Tuning a nanobody against a Dactylosporangium response regulator

The target was a response regulator transcription factor from Dactylosporangium, possibly just one domain of it. The site combined helices and neighboring loops with the N-terminal tail, presenting hydrophobic side chains, charged groups and exposed backbone.

Target sequence: MNILTLPQRSASDLDHVTVLLVADGGRLMDLTRYLPQDWTVLRRTTPEPLVRDPDIVVLDDPGPRAVTAACLRHPASAIVVVLSPYSDHQEVVDVLEAGADACVRSNTTAVVAAHVEACRRRQAA

Starting nanobody (VHH): QVQLVESGGGLVQPGGSLRLSCAASGFTVRKARMTWVRQAPGKGPEWIAVIFGGEVGSRTDSTKGRFTISRDNAKNTLYLQMTSLKPEDTALYYCAKRSPFFLDGDPFYRGPGTQVTVSS

Modelled complex:
């Protein structure tokens, strides 16, 4: 069994970990406050390509097609989906099948940040 | 067990064409996130194209319009069609599978790769 590490970002000037937050609303706008201070959070309304690939893409309440699009645009990134805490089981299954690496049902930014950090630890392992 | 075996590499002149194949076993290519990656001597790996859910993503910088990812679901095989080859395309080319579920910690899997050398 062969393990492939896709292209990793080399350390940029001051950016060691980059998170791309894709959101229409402000539910997760304070995500930066709950992440390590040396991480960079970039916020966009679409999962468009960046000059440097992010380590993690956080998608706020996406449909399954948006999840798949993010996977295609950021194949080296961990894709974290955040759904409403009221989302049903099928919604979780749908986003995971669409390519999400993690799915968090929460309105609590600290909980979302904890999952993002856990995903980073798996990438670095 | 997941296995990926690349083939179709070789020596080709600038401007030439080549089709790489990736035979997969242990999973269904149709349902998987499949990627072509290359690694040139002295450089880090570079993803080229990805196919998932019937949709394709590709890098638009160094290979724009020259490389096309596809698959044959009946043969469980992934392809990379390469045209207008340049010396800069010389690299070891791998196909890779990524699990859509990180719940069990599945990492990326790749084959041993196939060498493409573009030289006059």
């Amino acid at each position: 069994m062969n393990i492939l590490t896709l292209p990793q970002r080399s350390a940029s000037d001051l950016d060691h970990v980059t998170v791309l937050l894709v959101a229409d609303g402000g539910r997760l706008m304070d995500l930066t406050r709950y992440l390590p201070q040396d991480w960079t959070v970039l916020r966009r309304t679409t999962p468009e390509p960046l000059v440097r690939d992010p380590d993690i893409v956080v998608l706020d309440d996406p449909g399954p097609r948006a999840v798949t699009a993010a996977c295609l645009r950021h194949p080296a990134s961990a894709i974290v989906v955040v759904l409403s805490p009221y989302s049903d089981h099928q919604e979780v299954v749908d986003v995971l099948e669409a390519g999400a690496d993690a799915c968090v049902r929460s309105n609590t930014t600290a909980v979302v940040a904890a999952h993002v950090e856990a995903c980073r630890r798996r990438q670095a392992a | 067990q997941v296995q990926l075996v690349e083939s179709g590499g070789g020596l080709v002149q600038p401007g030439g064409s080549l089709r790489l194949s990736c035979a997969a076993s242990g999973f269904t290519v149709r349902k998987a996130r499949m990627t072509w990656v290359r690694q040139a001597p002295g450089k880090g790996p570079e993803w080229i194209a990805v196919i998932f859910g019937g949709e394709v993503g590709s890098r638009t910088d160094s290979t724009k319009g020259r490389f096309t990812i596809s698959r044959d679901n009946a043969k469980n095989t992934l392809y990379l069609q390469m045209t207008s080859l340049k010396p800069e395309d010389t690299a070891l080319y791998y196909c890779a599978k990524r699990s859509p579920f990180f719940l069990d910690g599945d990492p990326f899997y790749r084959g041993p790769g196939t060498q493409v050398t573009v030289s006059s």

All structures, and all gains or losses in binding, were computed rather than measured. Each candidate was built from and compared with the template, the best design so far. Substitutions were always in the nanobody, and numbering runs sequentially along each chain, not by an antibody scheme.

The first candidate combined R33K, F52L and A96L. R33 in CDR1 lay against target C71 and G99 and hydrogen-bonded to the G99 backbone, F52 in CDR2 rested on target A98 and G99, and A96 in CDR3 had no stable contact. Computed binding fell sharply, and no reliable placement emerged. Both contacting residues shrank, possibly loosening their shared patch.

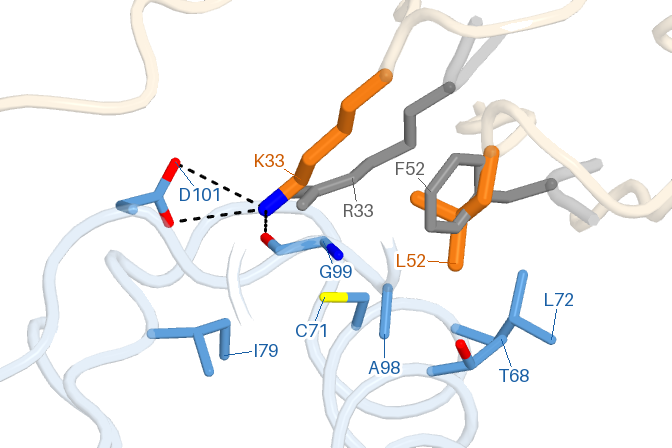
F52L and R33K near target C71, A98 and G99, with old side chains gray, new ones orange and target residues blue. Only one of the repeated predictions is pictured each time, with dashes for its possible hydrogen bonds; some don't hold up in repeat predictions, and the text doesn't count them.

The next candidate carried F52H alone, changing the ring over target A98 and G99. It was predicted to weaken binding greatly and had no dependable pose. In this template, a smaller, more polar ring apparently could not replace phenylalanine.

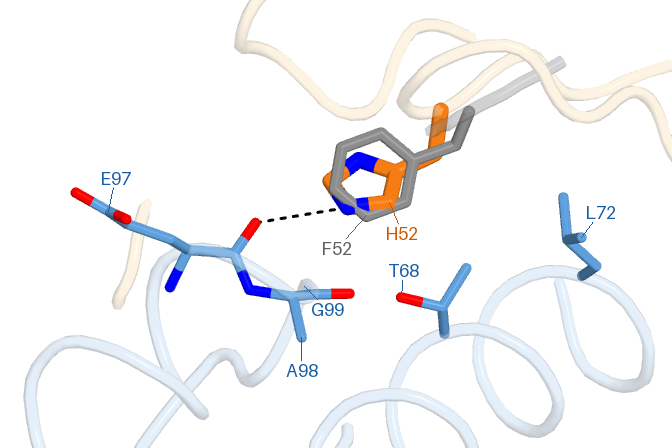
F52H beside target A98 and G99.

I51E, F52Y and Y109V came together. Next to F52 and its patch, I51 only grazed target L72, while Y109 in CDR3 leaned on target I3. Computed binding went down, and the new contacts were uncertain. Position 51 usually faces a nanobody's core, where a charge could be costly.

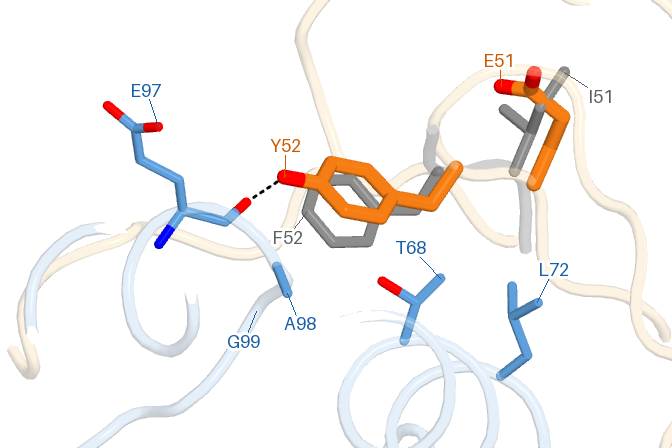
F52Y and I51E near target L72, A98 and G99.

Another candidate joined F52E to R59Y and F101T. R59 in CDR2 formed a salt bridge with target D53, whereas F101 in CDR3 had no consistent partner. Predicted binding dropped steeply, leaving no trustworthy pose. Losing the ring over target A98 and a charge pair together may explain this.

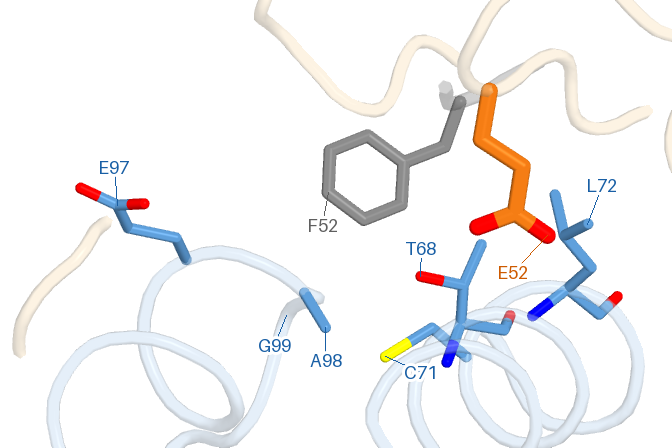
F52E laid onto the template's pose, near target A98 and G99.

R98Q and F108I altered CDR3. R98 paired with target D101 and hydrogen-bonded to the backbone of P75 and S77. F108 lay against target L4 and L6, with a backbone hydrogen bond to L4. The pair was predicted to weaken binding severely, and the complex was poorly defined. Neutral glutamine cannot form a salt bridge, which probably contributed.

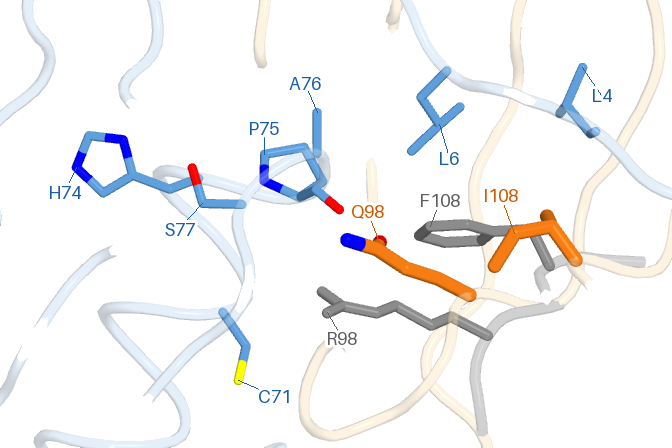
F108I and R98Q laid onto the template's pose, near target L4, L6, P75 and S77.

I51V trimmed one carbon from a side chain that merely brushed target L72. Computed binding went far down, with no reliable pose. So slight a contact does not explain the loss.

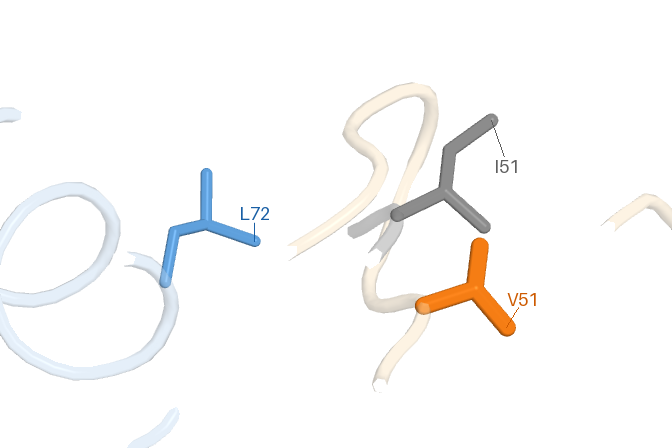
I51V beside target L72.

R98H and F101K replaced the arginine paired with target D101 and a phenylalanine without a steady partner. The candidate was predicted to weaken binding. Its placement was uncertain, but a short, mostly neutral histidine seems a poor substitute for arginine's reach and charge.

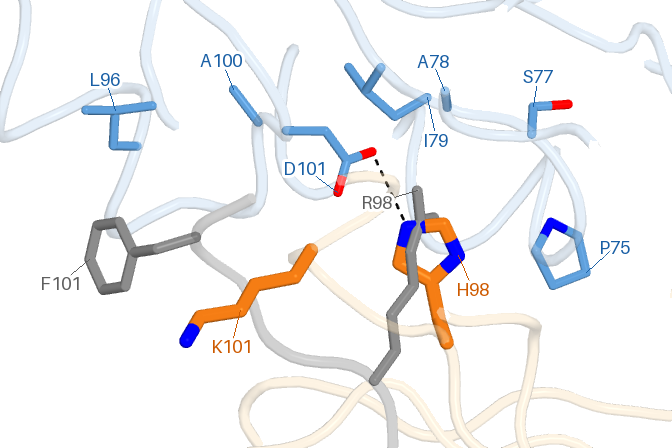
R98H and F101K near target P75, S77 and D101.

V50Y, E55S and F108M changed a CDR2 valine resting on target L72, a glutamate paired with target R65, and the ring on the target's tail. Computed binding declined steeply. Without a credible pose, crowding by tyrosine could not be distinguished from loss of the charge or the ring.

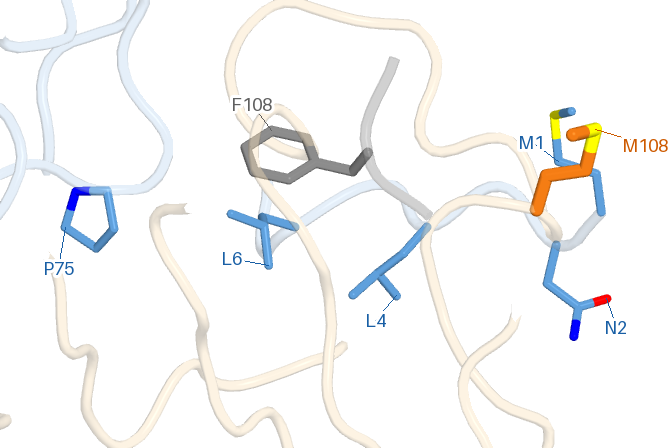
F108M laid onto the template's pose, near target L4 and L6.

F52H returned with F102R, replacing the ring over target A98 and G99 and a CDR3 ring against target D101. Predicted binding was much weaker and the pose unresolved. F52H alone had fared similarly, so the effect of F102R remained unclear.

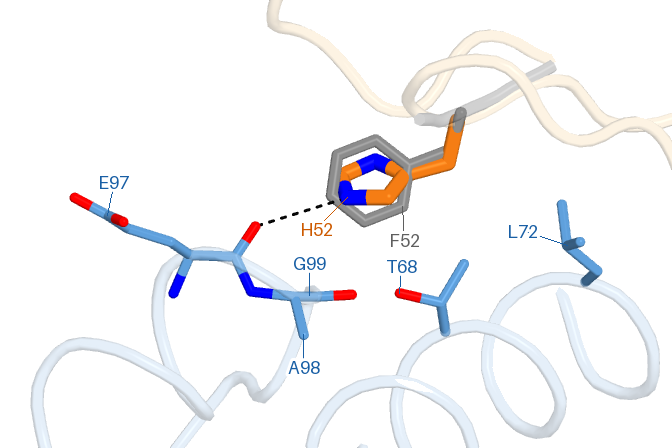
F52H near target T68, A98 and G99.

G57Y added a side chain in CDR2 where glycine had scarcely reached target L72. Computed binding went up, and this candidate became the template. The tyrosine lay against target P49, L72 and R73, and the nanobody shifted. Its framework W47 gained target L6 but lost a hydrogen bond to D53, while F52 reached target C71 and R59 reached target P75. The ring probably helped both by covering open surface and by reseating its neighbors.

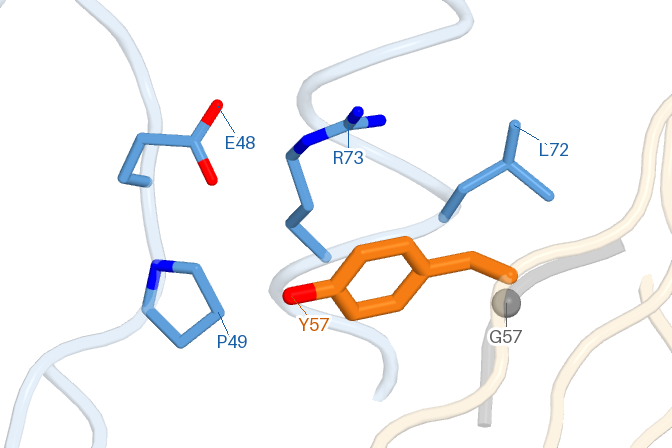
G57Y near target P49, L72 and R73.

Y57L then exchanged that ring on target P49, L72 and R73 for a branched side chain. It was predicted to weaken binding greatly, and no clear pose remained. Hydrophobicity alone seemed insufficient, suggesting that tyrosine's flat face, length or hydroxyl mattered.

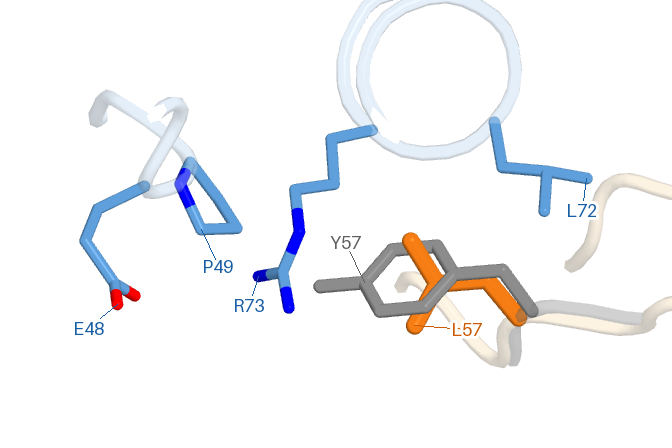
Y57L near target P49, L72 and R73.

R59K was paired with F101L. R59 held the salt bridge to target D53, bonded to the R73 backbone and touched P75, while F101 still lacked a steady partner. The pair was predicted to strengthen binding and was carried forward. Lysine kept the arginine's contacts, and leucine settled against target A78, D101 and Q123, although Y57 lost target P49 and R98 lost its bond to target P75. The leucine's new packing is a plausible cause, but neither substitution was tested alone.

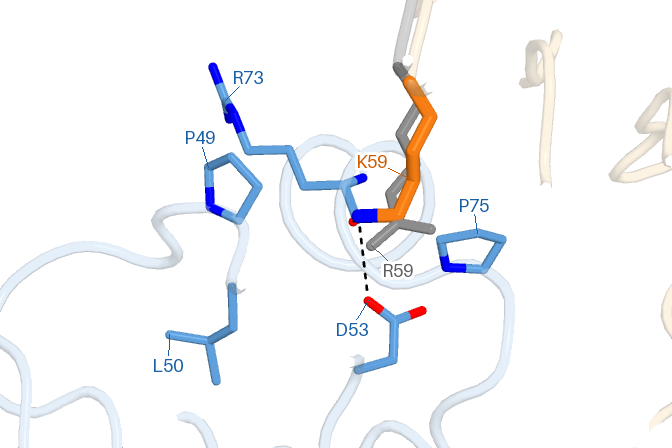
R59K near target D53, R73 and P75.

F52H was next combined with D106P and P107L in CDR3. F52 now touched target T68, C71, A98 and G99, D106 hydrogen-bonded to the target L6 backbone, and P107 had no lasting contact. Computed binding rose, and all three entered the template. Histidine lay against target T68, C71 and L72 and hydrogen-bonded to the A98 backbone. P106 met target I3, L107 skimmed target A76, and R98 regained its bond to target P75. Since F52H had been harmful earlier, either the shifted pose now suited it or the CDR3 substitutions outweighed its cost. A substitution's result in one template need not carry over to another.

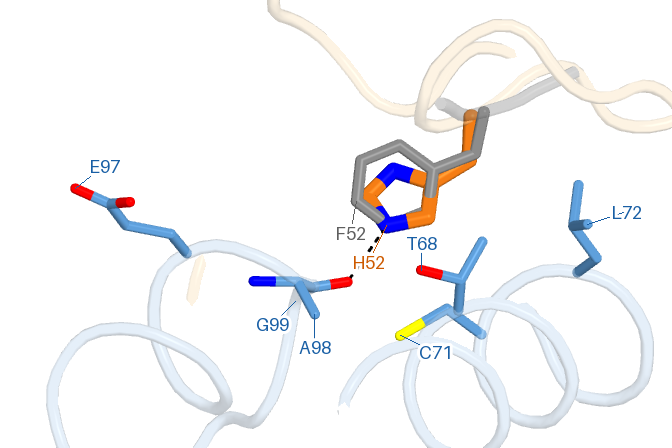
F52H among target T68, C71, L72 and A98.

F108I removed the ring now resting on target L6 and A76. Computed binding went down. Isoleucine kept the contact with L6 but not A76, probably because it was too short to span the target's tail and that loop.

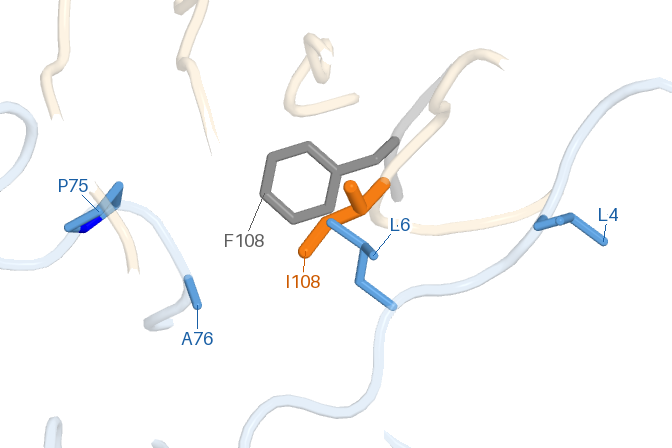
F108I near target L6 and A76.

I51F, L101Q and F102H followed. I51 grazed target L72, and F102 rested on target D101. L101 nestled among target D101, C119, R122 and Q123, its backbone bonding to D101 and R122. The set was predicted to weaken binding. F51 still made only glancing contact, glutamine hydrogen-bonded to target R122 and the C119 backbone but lost packing on R122 and Q123, and histidine added target L96 and a backbone bond to D101. F108 also lost target A76. New hydrogen bonds may not have repaid the lost packing and the cost of taking polar groups out of water.

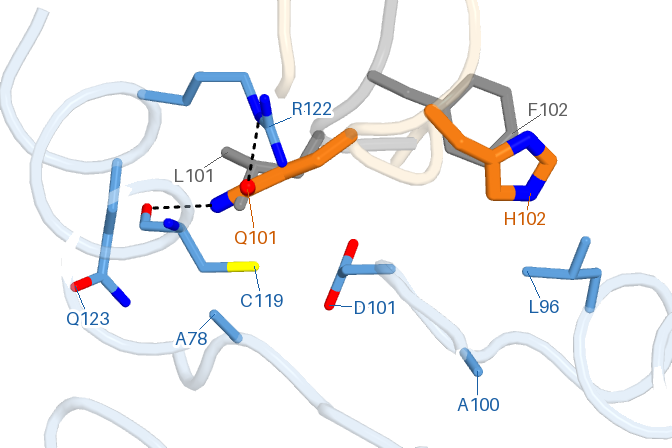
L101Q and F102H near target L96, D101, C119 and R122.

D104S replaced a CDR3 aspartate that formed a salt bridge with target R122. Computed binding was essentially unchanged, and the template stayed. Serine found no steady partner, so the bridge apparently added little, as is common for charge pairs exposed to water.

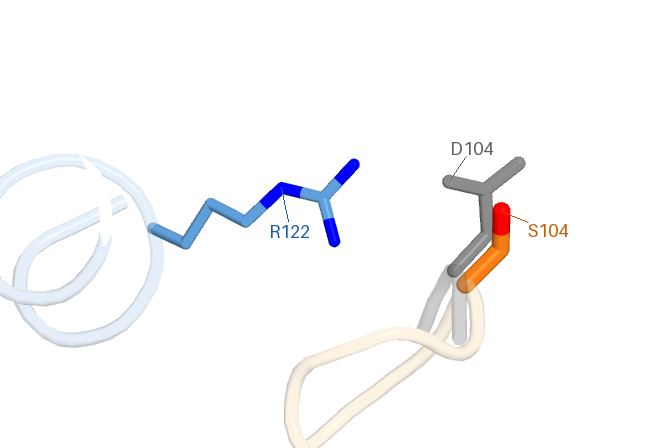
D104S beside target R122.

R33N, Y57A and L101W changed the residues against target C71 and G99, L72 and R73, and the patch around C119, respectively. Predicted binding fell heavily, with no dependable pose. Shortening two side chains may have removed contacts while tryptophan crowded its patch, but the effects could not be separated.

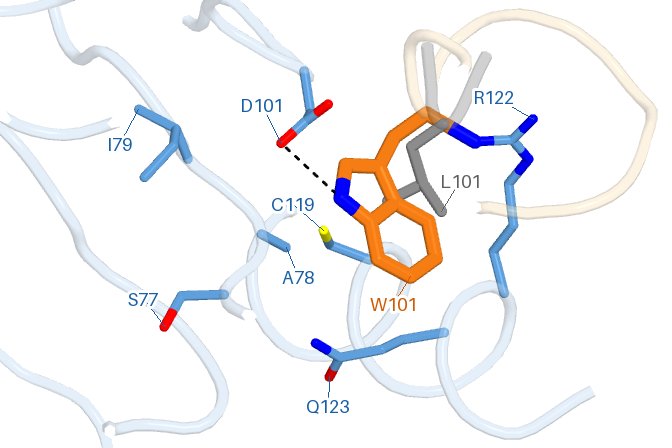
L101W near target D101, C119, R122 and Q123.

L101D put an acid in place of the leucine among target D101, C119, R122 and Q123. It was predicted to weaken binding greatly, and its contacts could not be established. Lost hydrophobic packing and repulsion from the target's own D101 are likely reasons, despite the nearby arginine.

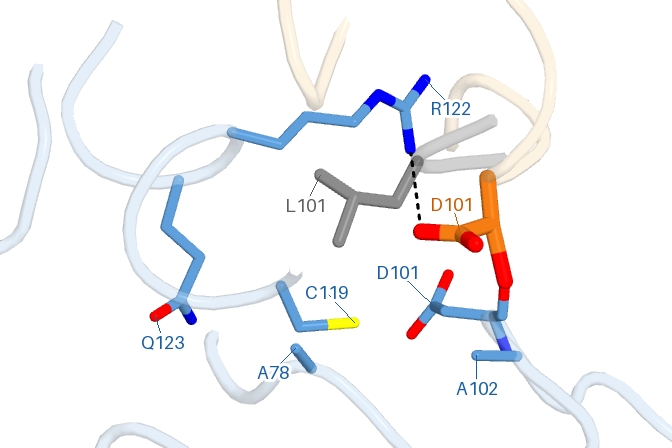
L101D near target D101, C119 and R122.

The best design overall carried F52H, G57Y, R59K, F101L, D106P and P107L. It was predicted to bind far better than the starting nanobody, with moderate confidence in the modelled interface.

Final nanobody: QVQLVESGGGLVQPGGSLRLSCAASGFTVRKARMTWVRQAPGKGPEWIAVIHGGEVYSKTDSTKGRFTISRDNAKNTLYLQMTSLKPEDTALYYCAKRSPLFLDGPLFYRGPGTQVTVSS

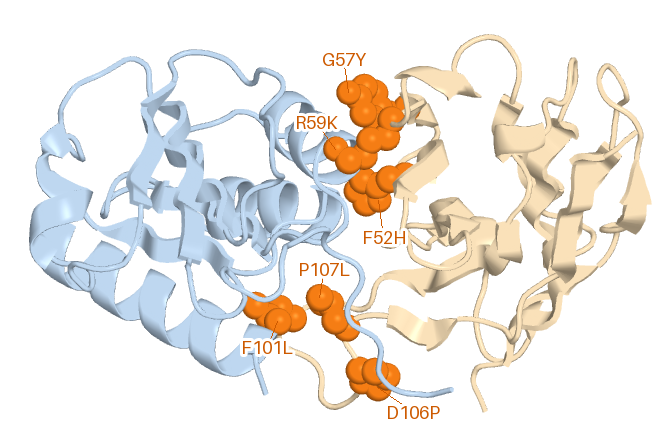
The final complex, with the target pale blue, the nanobody pale orange and side chains that differ from the start as orange spheres.

The predictions favored a binder whose CDR2 covered the target helix around L72, with tyrosine at 57, a positive side chain at 59 facing target D53, and a ring at 52, where histidine succeeded only alongside other substitutions. In CDR3 they favored arginine at 98 for target D101 and the nearby loop backbone, a medium-sized hydrophobic residue at 101 toward target C119, and phenylalanine at 108 spanning target L6 and A76. The nanobody's R33, V50 and F102 also carried contacts, though none was tested alone, while its charge at 104 appeared dispensable. The predictions argued against an acid at 101, aliphatic replacements for the rings at 57 and 108, and trimming I51, however little it touched the target.